# Worked trials on a flavodoxin-domain surface

The target is a flavodoxin domain protein from Megasphaera, and the binder is a small three-helix protein. The site poses a mixed chemical problem. Greasy and aromatic side chains lie beside a lysine, several acids and exposed backbone, so a binder must bury nonpolar surface while also answering charge and hydrogen-bonding groups. All structures and binding outcomes here come from calculation; none was tested at the bench.

Target sequence: MKSIVLYSSFTGRTKAVAEAVASGLPQGTPCVSVEHIPDDIDSYDCVFFGCWVHDGVADEGSQQVLGKLHNKHIAVFATMAEDPFSDEASKSLHNAIEILPPGSRVDGTYITIVQSKEHFMDMITETPHDMDLSGARLFAENTFSRILAA

Starting binder sequence: SKHKLSKTQTISKTATLKEAGKALKEFLDDAMDFMGMKGVKFSDEELKELIDIIKAKDPSLSDVEALQTLYENSTKYLAENYGGFNYTLYIVN

In silico complex, binder last:
């Protein structure tokens, strides 16, 4: 089972989450931005795709890549500035998934907040603020295990 | 879709606390919308909290100087972390 993590480089916060996702996958799994998609992308069995979602849609760079992925197993993780448990968050993730080619199989989804008012207030006052990335790692581990058991 | 914020705002070094505070709140509200937190606004109490935190770290700063620090930190953070952000704050002498 050959896996890769792709992420949008729109914000560096999506990269941090993507690296945590990669840490839940087999050692040596590539984690690359959409600007550096390998020429042999179609050779991968699993693609874990990370995007930033805003106003009900994925960022523009993510939309362009999502529409071209044909890999057998797709997992989508989204980062956002809003509550990931809201109806709006679920809708934004759904709209991002709908960009995939018709008939695409999505084996897992994950969404997390990477920006909040409190986080911004901490950053601009130089107050320490830790991101909890354990959920992203667990998502990757669980999704990969499901793919293997199928 | 085009996700951008491009503005220039200038604060006089001799600005009153009220003038500087209003400018910072306007900027912070714009930053919230830019980061996807639509309709999220800063209250006067929250602005005072931000000032107090900055002044606790550097007690030599006036309230206006703390606001200037918040502007500088905010513009730096947004420019470093988001594509399409081009919001310049000048503090003029």
């Amino acid at each position: 089972m050959k896996s890769i993590v792709l992420y949008s480089s729109f914000t560096g916060r999506t990269k941090a989450v993507a690296e945590a996702v990669a840490s839940g996958l087999p050692q040596g799994t590539p984690c690359v931005s959409v600007e550096h998609i390998p020429d042999d992308i179609d050779s991968y069995d699993c693609v874990f795709f990370g995007c930033w979602v805003h106003d009900g849609v994925a960022d523009e760079g993510s939309q362009q890549v999502l529409g071209k992925l044909h890999n057998k197993h797709i997992a989508v993780f989204a980062t956002m500035a809003e509550d990931p448990f809201s109806d709006e968050a679920s809708k934004s993730l759904h709209n991002a998934i709908e960009i995939l080619p018709p008939g695409s199989r999505v084996d897992g989804t994950y969404i997390t907040i990477v920006q909040s008012k409190e986080h911004f207030m901490d950053m601009i006052t130089e107050t320490p603020h830790d991101m909890d990335l354990s959920g992203a790692r667990l998502f990757a581990e669980n999704t990969f295990s499901r793919i293997l058991a199928a | 879709s085009k996700h951008k914020l491009s503005k220039t705002q200038t604060i006089s070094k001799t600005a009153t606390l009220k003038e500087a505070g209003k400018a910072l709140k306007e900027f912070l509200d714009d930053a919230m919308d830019f980061m996807g937190m639509k309709g999220v606004k800063f209250s006067d109490e929250e602005l005072k909290e931000l000032i107090d935190i900055i002044k606790a770290k550097d007690p030599s700063l006036s309230d206006v100087e703390a606001l200037q620090t918040l502007y500088e930190n905010s513009t730096k953070y947004l420019a470093e972390n988001y594509g399409g952000f081009n919001y310049t704050l000048y503090i003029v002498n």

On the target, Phe10, Trp52, Phe120, Met121 and Ile124 offer nonpolar surface, Lys117 carries positive charge, and Asp55, Glu60 and Glu126 carry negative charge. Each trial modifies the current lead, which at first is the starting design.

## Trial 1: L28E/E46I/Y82N

**Problem.** In the binder, Leu28 (helix 1) packs against target Phe120, Glu46 (helix 2) forms a salt bridge with Lys117, and Tyr82 (the loop after helix 3) hydrogen-bonds to Gln115. Should L28E/E46I/Y82N go into the affinity-maturation round?

**Solution.** No; the triple replacement seems to undermine predicted binding, and by a large margin. The model finds no reliable placement for the variant, so its new contacts cannot be read. One plausible reason is that Ile46 has no charge with which to answer Lys117. The starting design remains the current lead.

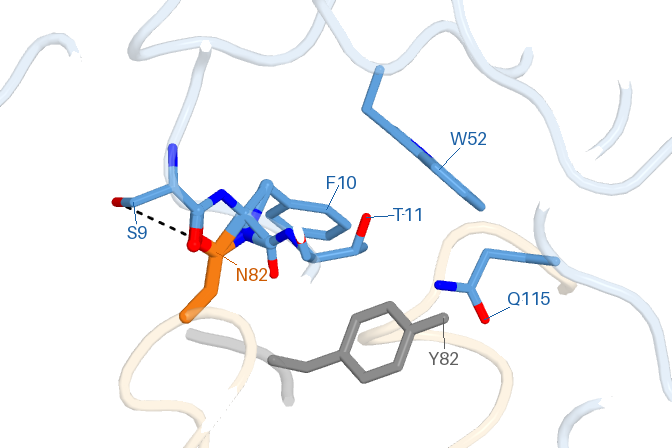
Close-up of Y82N, with the old side chain gray, the new one orange, and target residues including Phe10, Trp52 and Gln115 blue. These views use one predicted model apiece and draw its polar contacts as dashes; the text follows the consensus of the predictions, so the two can differ.

## Trial 2: E46L/L50I

**Problem.** Both replacements fall in binder helix 2. Glu46 pairs with target Lys117, while Leu50 packs on Met121, Ile124 and Thr125. Can E46L/L50I be regarded as beneficial for engagement of the target?

**Solution.** No, it is detrimental in the prediction, and heavily so. Again no trustworthy pose emerges. Leucine at 46 cannot form the salt bridge, which may contribute; the share due to L50I is unknown. The current lead is unchanged.

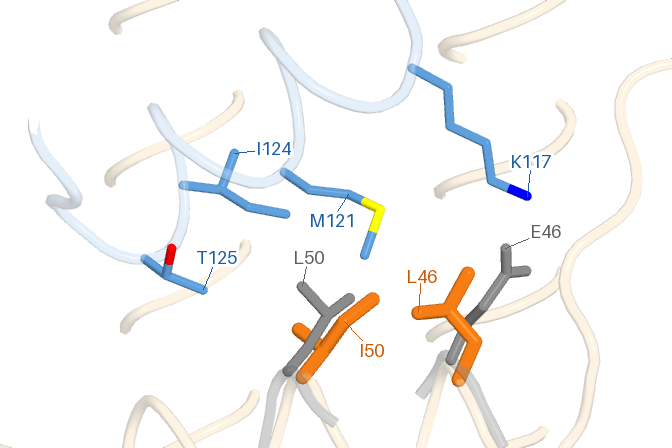
Close-up of L50I and E46L, the variant laid onto the earlier design's pose, with target residues Lys117, Met121, Ile124 and Thr125.

## Trial 3: A23S/E46D/G83S

**Problem.** Binder Ala23 (helix 1) has no steady contact with the target, Glu46 holds its salt bridge with Lys117, and Gly83 (the loop after helix 3) only grazes Phe10. Predict the direction in which A23S/E46D/G83S shifts affinity for the target.

**Solution.** Upward; the predicted affinity rises by a large margin. Ser23 still has no steady contact, and Asp46 keeps the salt bridge. Ser83 packs on Phe10 and hydrogen-bonds to its backbone through both its own backbone and its side chain. Elsewhere, binder Phe34 now packs on Phe10, and the Lys57 side chain reaches the backbone of Glu126. Serine's hydroxyl, which glycine lacks, probably helps, but the three replacements are not separated. This variant becomes the current lead.

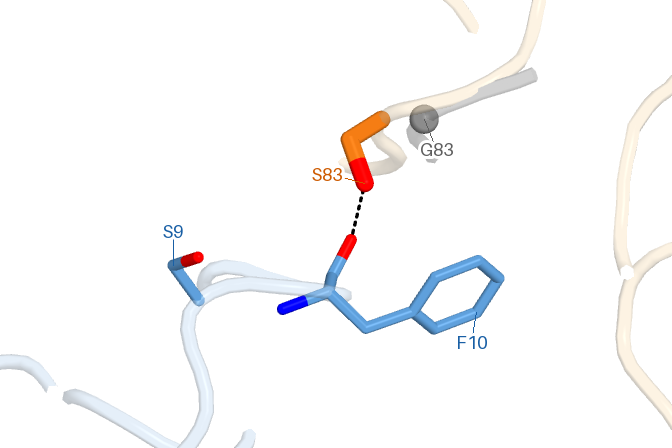
Close-up of G83S, with target residues Ser9 and Phe10.

## Trial 4: L50F/S74Y

**Problem.** In the current lead, binder Leu50 packs on target Met121 and Ile124, and Ser74 (helix 3) lightly brushes Phe120 and Ile124. Should L50F/S74Y be avoided?

**Solution.** Yes, predicted binding drops sharply. The variant has no dependable pose, so its contacts stay unknown. Both new side chains are bulkier than the old ones, and the site may not have room for them. The pair is not carried forward.

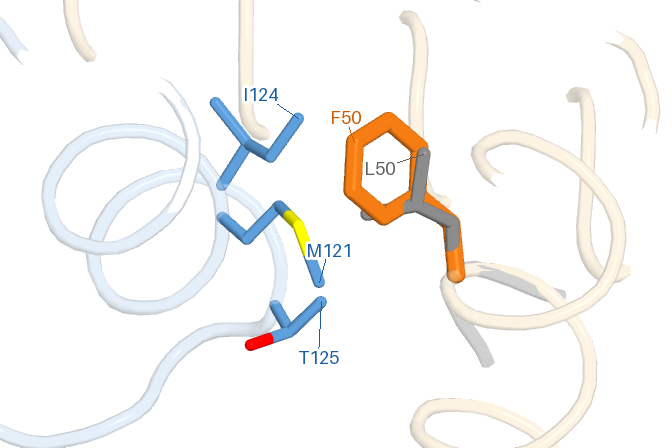
Close-up of L50F, with target residues Met121, Ile124 and Thr125.

## Trial 5: M37T/N73K

**Problem.** Binder Met37, in the loop between helices 1 and 2, packs on target Ala81, Gln115 and Ser116. Asn73 (helix 3) packs on Ile124 and hydrogen-bonds to its backbone through its side chain. Relative to the current lead, is the M37T/N73K variant a tighter or a looser binder of the target?

**Solution.** Looser, by a wide predicted margin. No confident placement is available to show what replaces the old contacts. Threonine is shorter than methionine and probably covers less of the nonpolar surface, though Lys73 may matter as much. The lead from Trial 3 stands.

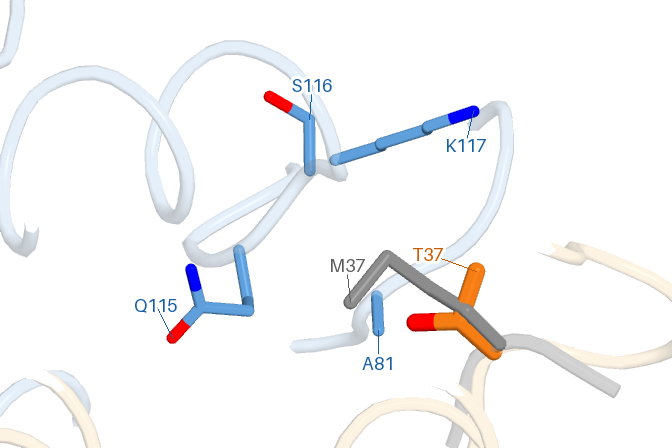
Close-up of M37T, the variant laid onto the earlier design's pose, with target residues Ala81, Gln115, Ser116 and Lys117.

## Trial 6: K38L/K41G/D46N

**Problem.** Binder Lys38 forms a salt bridge with target Asp55, the backbone of Lys41 hydrogen-bonds to Lys117, and Asp46 forms a salt bridge with Lys117. Verdict on K38L/K41G/D46N?

**Solution.** Detrimental, and strongly so in the prediction. Leu38 merely skims His54, while Gly41 retains the backbone hydrogen bond. Asn46 still hydrogen-bonds to Lys117, but without a salt bridge, and Met37 loses its packing on Gln115. The likely cost is the loss of two charge pairings, although the replacements were made together. The current lead does not change.

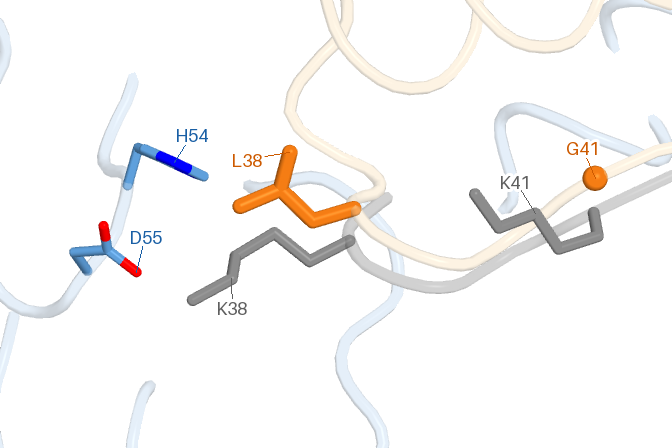
Close-up of K38L and K41G, with target residues His54 and Asp55.

## Trial 7: S74R/N81S/S83G

**Problem.** Binder Ser74 lightly touches target Phe120 and Ile124. Asn81, at the end of helix 3, makes backbone hydrogen bonds to Thr11 and Gly12, and Ser83 is bonded to and packed on Phe10. Should S74R/N81S/S83G go into the affinity-maturation round?

**Solution.** No; it seems to undermine predicted binding severely. Arg74 gains packing on Phe120, but Ser81 and Gly83 have no steady contact, and His3 leaves Trp52 and His54. The lost hydrogen bonds along the Phe10 to Gly12 stretch probably outweigh the gain. The lead is retained.

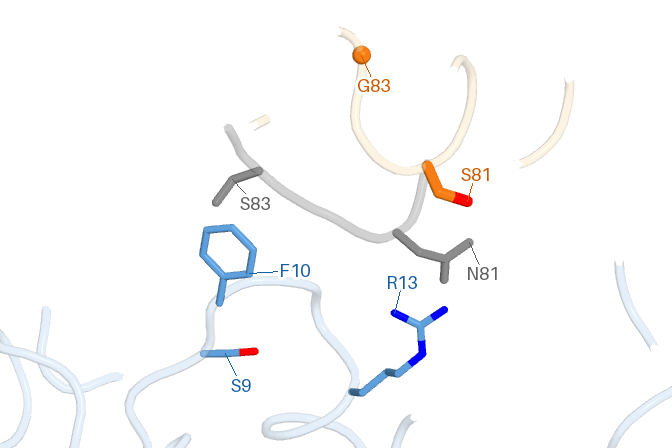
Close-up of N81S and S83G, with target residues Ser9, Phe10 and Arg13.

## Trial 8: H3K/M37H/D46E

**Problem.** Binder His3, near the start of the chain, packs on target Phe10, Trp52 and His54. Met37 packs on Ala81, Gln115 and Ser116, and Asp46 pairs with Lys117. Can H3K/M37H/D46E be regarded as beneficial for engagement of the target?

**Solution.** No, it is detrimental, with a large predicted loss. Lys3 has no steady contact. His37 keeps Ala81 and Ser116 and its side chain bonds to the backbone of Gln115, while Glu46 preserves the salt bridge. Phe34 leaves Phe10, and Tyr77 loses its hydrogen bond to Gln115. Losing the histidine ring beside Phe10 and Trp52 may be part of the cause. The current lead holds.

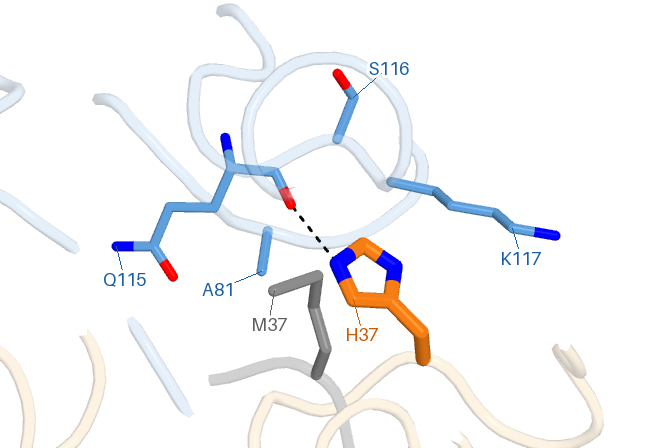
Close-up of M37H, with target residues Ala81, Gln115, Ser116 and Lys117.

## Trial 9: K2Q/L50I/N81Q

**Problem.** Binder Lys2 packs on target Glu60, Leu50 on Met121 and Ile124, and Asn81 makes backbone hydrogen bonds to Thr11 and Gly12. Predict the direction in which K2Q/L50I/N81Q shifts affinity for the target.

**Solution.** Downward; affinity likely drops a long way. The model offers no pose firm enough to compare contacts. Gln2 lacks the positive charge that suits Glu60, a possible contributor among three. The lead stays in place.

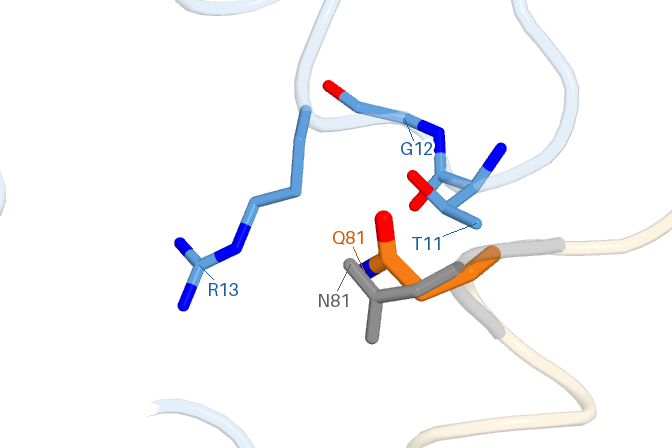
Close-up of N81Q, with target residues Thr11, Gly12 and Arg13.

## Trial 10: L50W/Y77M

**Problem.** Binder Leu50 packs on target Met121 and Ile124. Tyr77 (helix 3) hydrogen-bonds to Gln115 and packs on Gln115, His119, Phe120 and Met123. Should L50W/Y77M be avoided?

**Solution.** Yes, predicted binding falls far below the lead's. The variant's placement is too uncertain to read. Methionine can still pack but has no hydroxyl to bond with Gln115, which may explain part of the loss. The current lead goes forward unaltered.

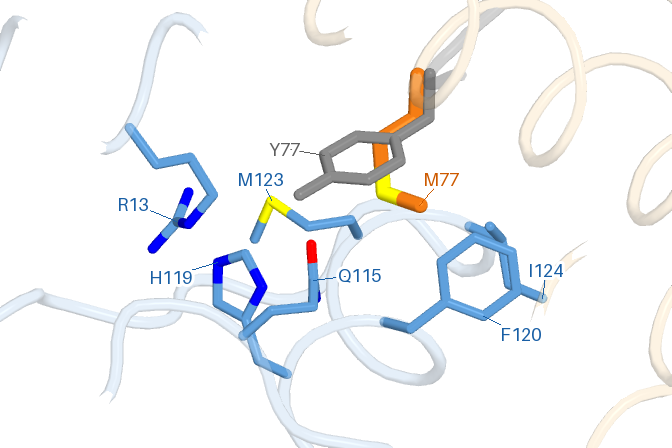
Close-up of Y77M, the variant laid onto the earlier design's pose, with target residues including Gln115, His119, Phe120 and Met123.

## Trial 11: N73H/S74N

**Problem.** These neighbors sit on binder helix 3. The Asn73 side chain hydrogen-bonds to the backbone of target Ile124 and packs on that residue; Ser74 lightly touches Phe120 and Ile124. Relative to the current lead, is the N73H/S74N variant a tighter or a looser binder of the target?

**Solution.** Looser, and predicted to be much so. Yet His73 keeps the hydrogen bond and adds packing on Glu126, Asn74 packs on Ile124, and binder Lys76 gains a salt bridge with Glu126. Against this, Met32 leaves Lys117 and Tyr77 leaves His119. The contacts do not account for so large a loss. The lead is kept.

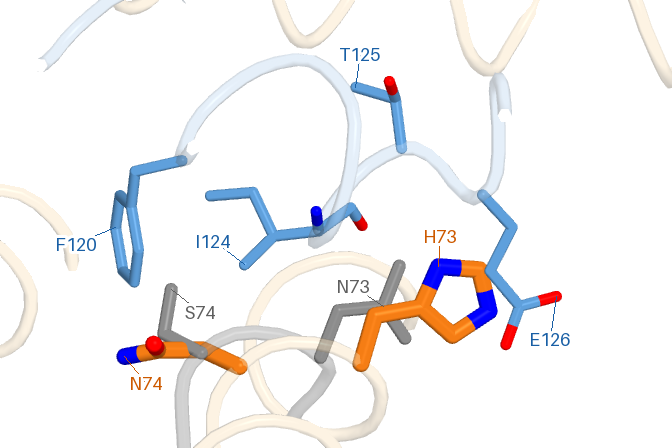
Close-up of N73H and S74N, with target residues Phe120, Ile124, Thr125 and Glu126.

## Trial 12: D33S/S74Q

**Problem.** Binder Asp33 (helix 1) lightly touches target His54, and Ser74 does the same to Phe120 and Ile124. Verdict on D33S/S74Q?

**Solution.** Detrimental, with a large predicted drop. Ser33 has no steady contact, whereas Gln74 packs on Phe120 and Ile124. Elsewhere, His3 leaves Trp52, Met32 leaves Lys117 and Phe34 leaves Phe10, while Lys57 gains packing on Thr127. With gains and losses mixed, the contacts give no clear cause. The current lead survives.

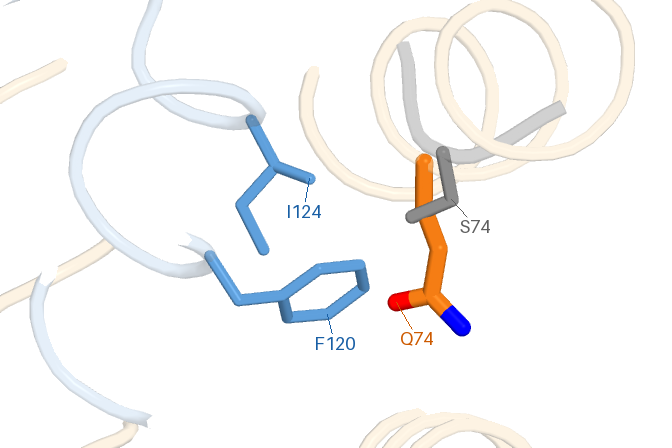
Close-up of S74Q, with target residues Phe120 and Ile124.

## Trial 13: M32F/L50Y/N81Y

**Problem.** Binder Met32 (helix 1) packs on target Lys117 and Phe120, Leu50 packs on Met121 and Ile124, and Asn81 makes backbone hydrogen bonds to Thr11 and Gly12. Should M32F/L50Y/N81Y go into the affinity-maturation round?

**Solution.** No; it seems to undermine predicted binding by a wide margin. Phe32 keeps only Phe120, and Tyr50 trades Ile124 for Thr125. Tyr81 swaps its old bonds for ones to Arg13 and Asp55 and packs on Met80 and Ala81, while Tyr82 and Ser83 no longer pack on Phe10. Tyrosine's bulk at 81 may disturb this neighborhood. The lead is not replaced.

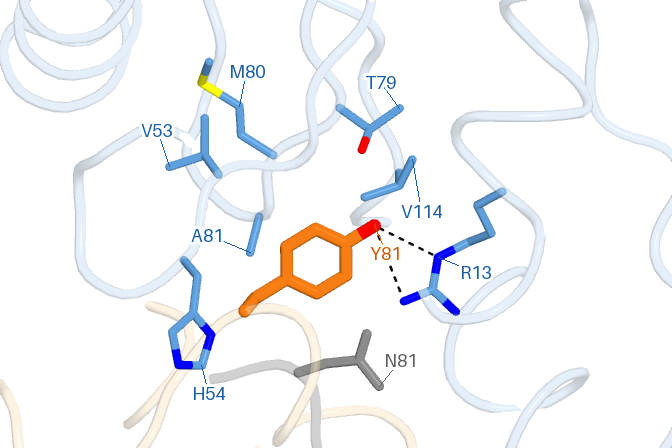
Close-up of N81Y, the old binder laid onto the new pose, with target residues including Arg13, His54, Met80 and Ala81.

## Trial 14: T14D/N86Q

**Problem.** Binder Thr14 lies in the loop before helix 1, and Asn86 in the second strand. Neither steadily touches the target. Can T14D/N86Q be regarded as beneficial for engagement of the target?

**Solution.** Yes, it is beneficial, with a plain predicted gain. Asp14 and Gln86 make no steady contact either, so the interface does not explain the improvement, and the two effects remain unseparated. This variant becomes the current lead.

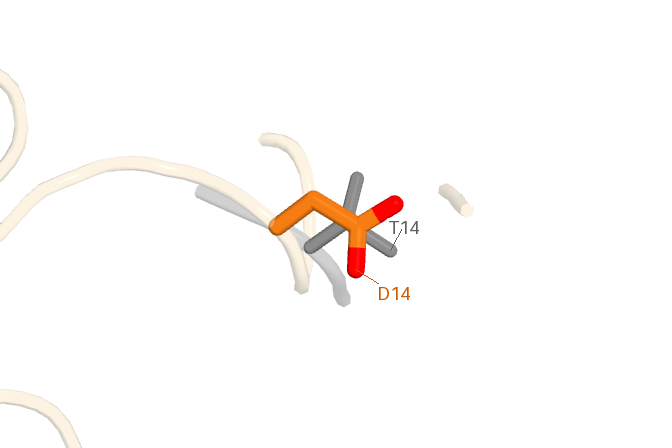
Close-up of T14D, with no target residue close enough to be drawn.

## Trial 15: D63N/T75P

**Problem.** Binder Asp63 and Thr75 both belong to helix 3, and neither has a steady contact with the target. Predict the direction in which D63N/T75P shifts affinity for the target.

**Solution.** Downward; affinity likely drops by a large amount. No reliable pose is recovered. Proline tends to disrupt helices, so T75P may disturb the helix that presents Asn73 and Tyr77, though D63N is not ruled out. The lead from Trial 14 remains.

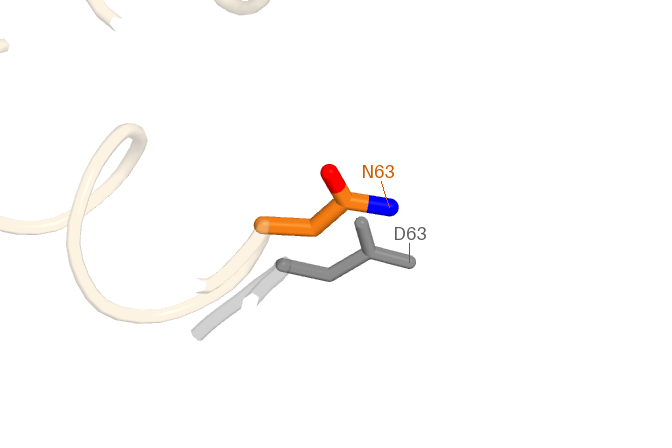
Close-up of D63N, the variant laid onto the earlier design's pose, with no target residue close enough to be drawn.

## The resulting design

The overall best is the Trial 14 variant, which carries T14D, A23S, E46D, G83S and N86Q and is predicted to bind far better than the starting design.

Final binder sequence: SKHKLSKTQTISKDATLKEAGKSLKEFLDDAMDFMGMKGVKFSDEDLKELIDIIKAKDPSLSDVEALQTLYENSTKYLAENYSGFQYTLYIVN

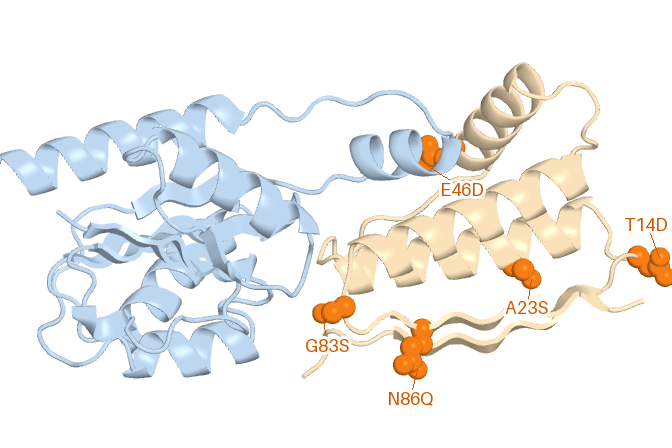
The whole final complex, with the target pale blue, the binder pale orange, and the side chains that differ from the start shown as orange spheres.

## What this target wants from a binder

The predictions favor a nonpolar side chain at binder position 50, against Met121, Ile124 and Thr125. Leucine is the safest choice there: isoleucine, phenylalanine, tryptophan and tyrosine all appear in losing combinations. Methionine at 37 and histidine at 3 also look worth keeping. Met35, Phe42, Ile53, Ile54, Leu70 and Leu78 supply further nonpolar contact, but were never varied.

Position 46 calls for an acid facing Lys117, since every variant without one fares far worse. Lys38 suits Asp55. Asn73 and Tyr77 combine packing with hydrogen bonds, and Asn81 and Ser83 hold the Phe10 to Gly12 stretch. Serine at 83 belongs to a winning combination, and its reversal to a losing one.

The predictions advise against uncharged residues at 46, larger side chains at 74 and proline within helix 3. Most replacements were tested in company, so these are leanings rather than isolated effects. Extra contacts do not guarantee a better prediction, and positions away from the interface can still matter.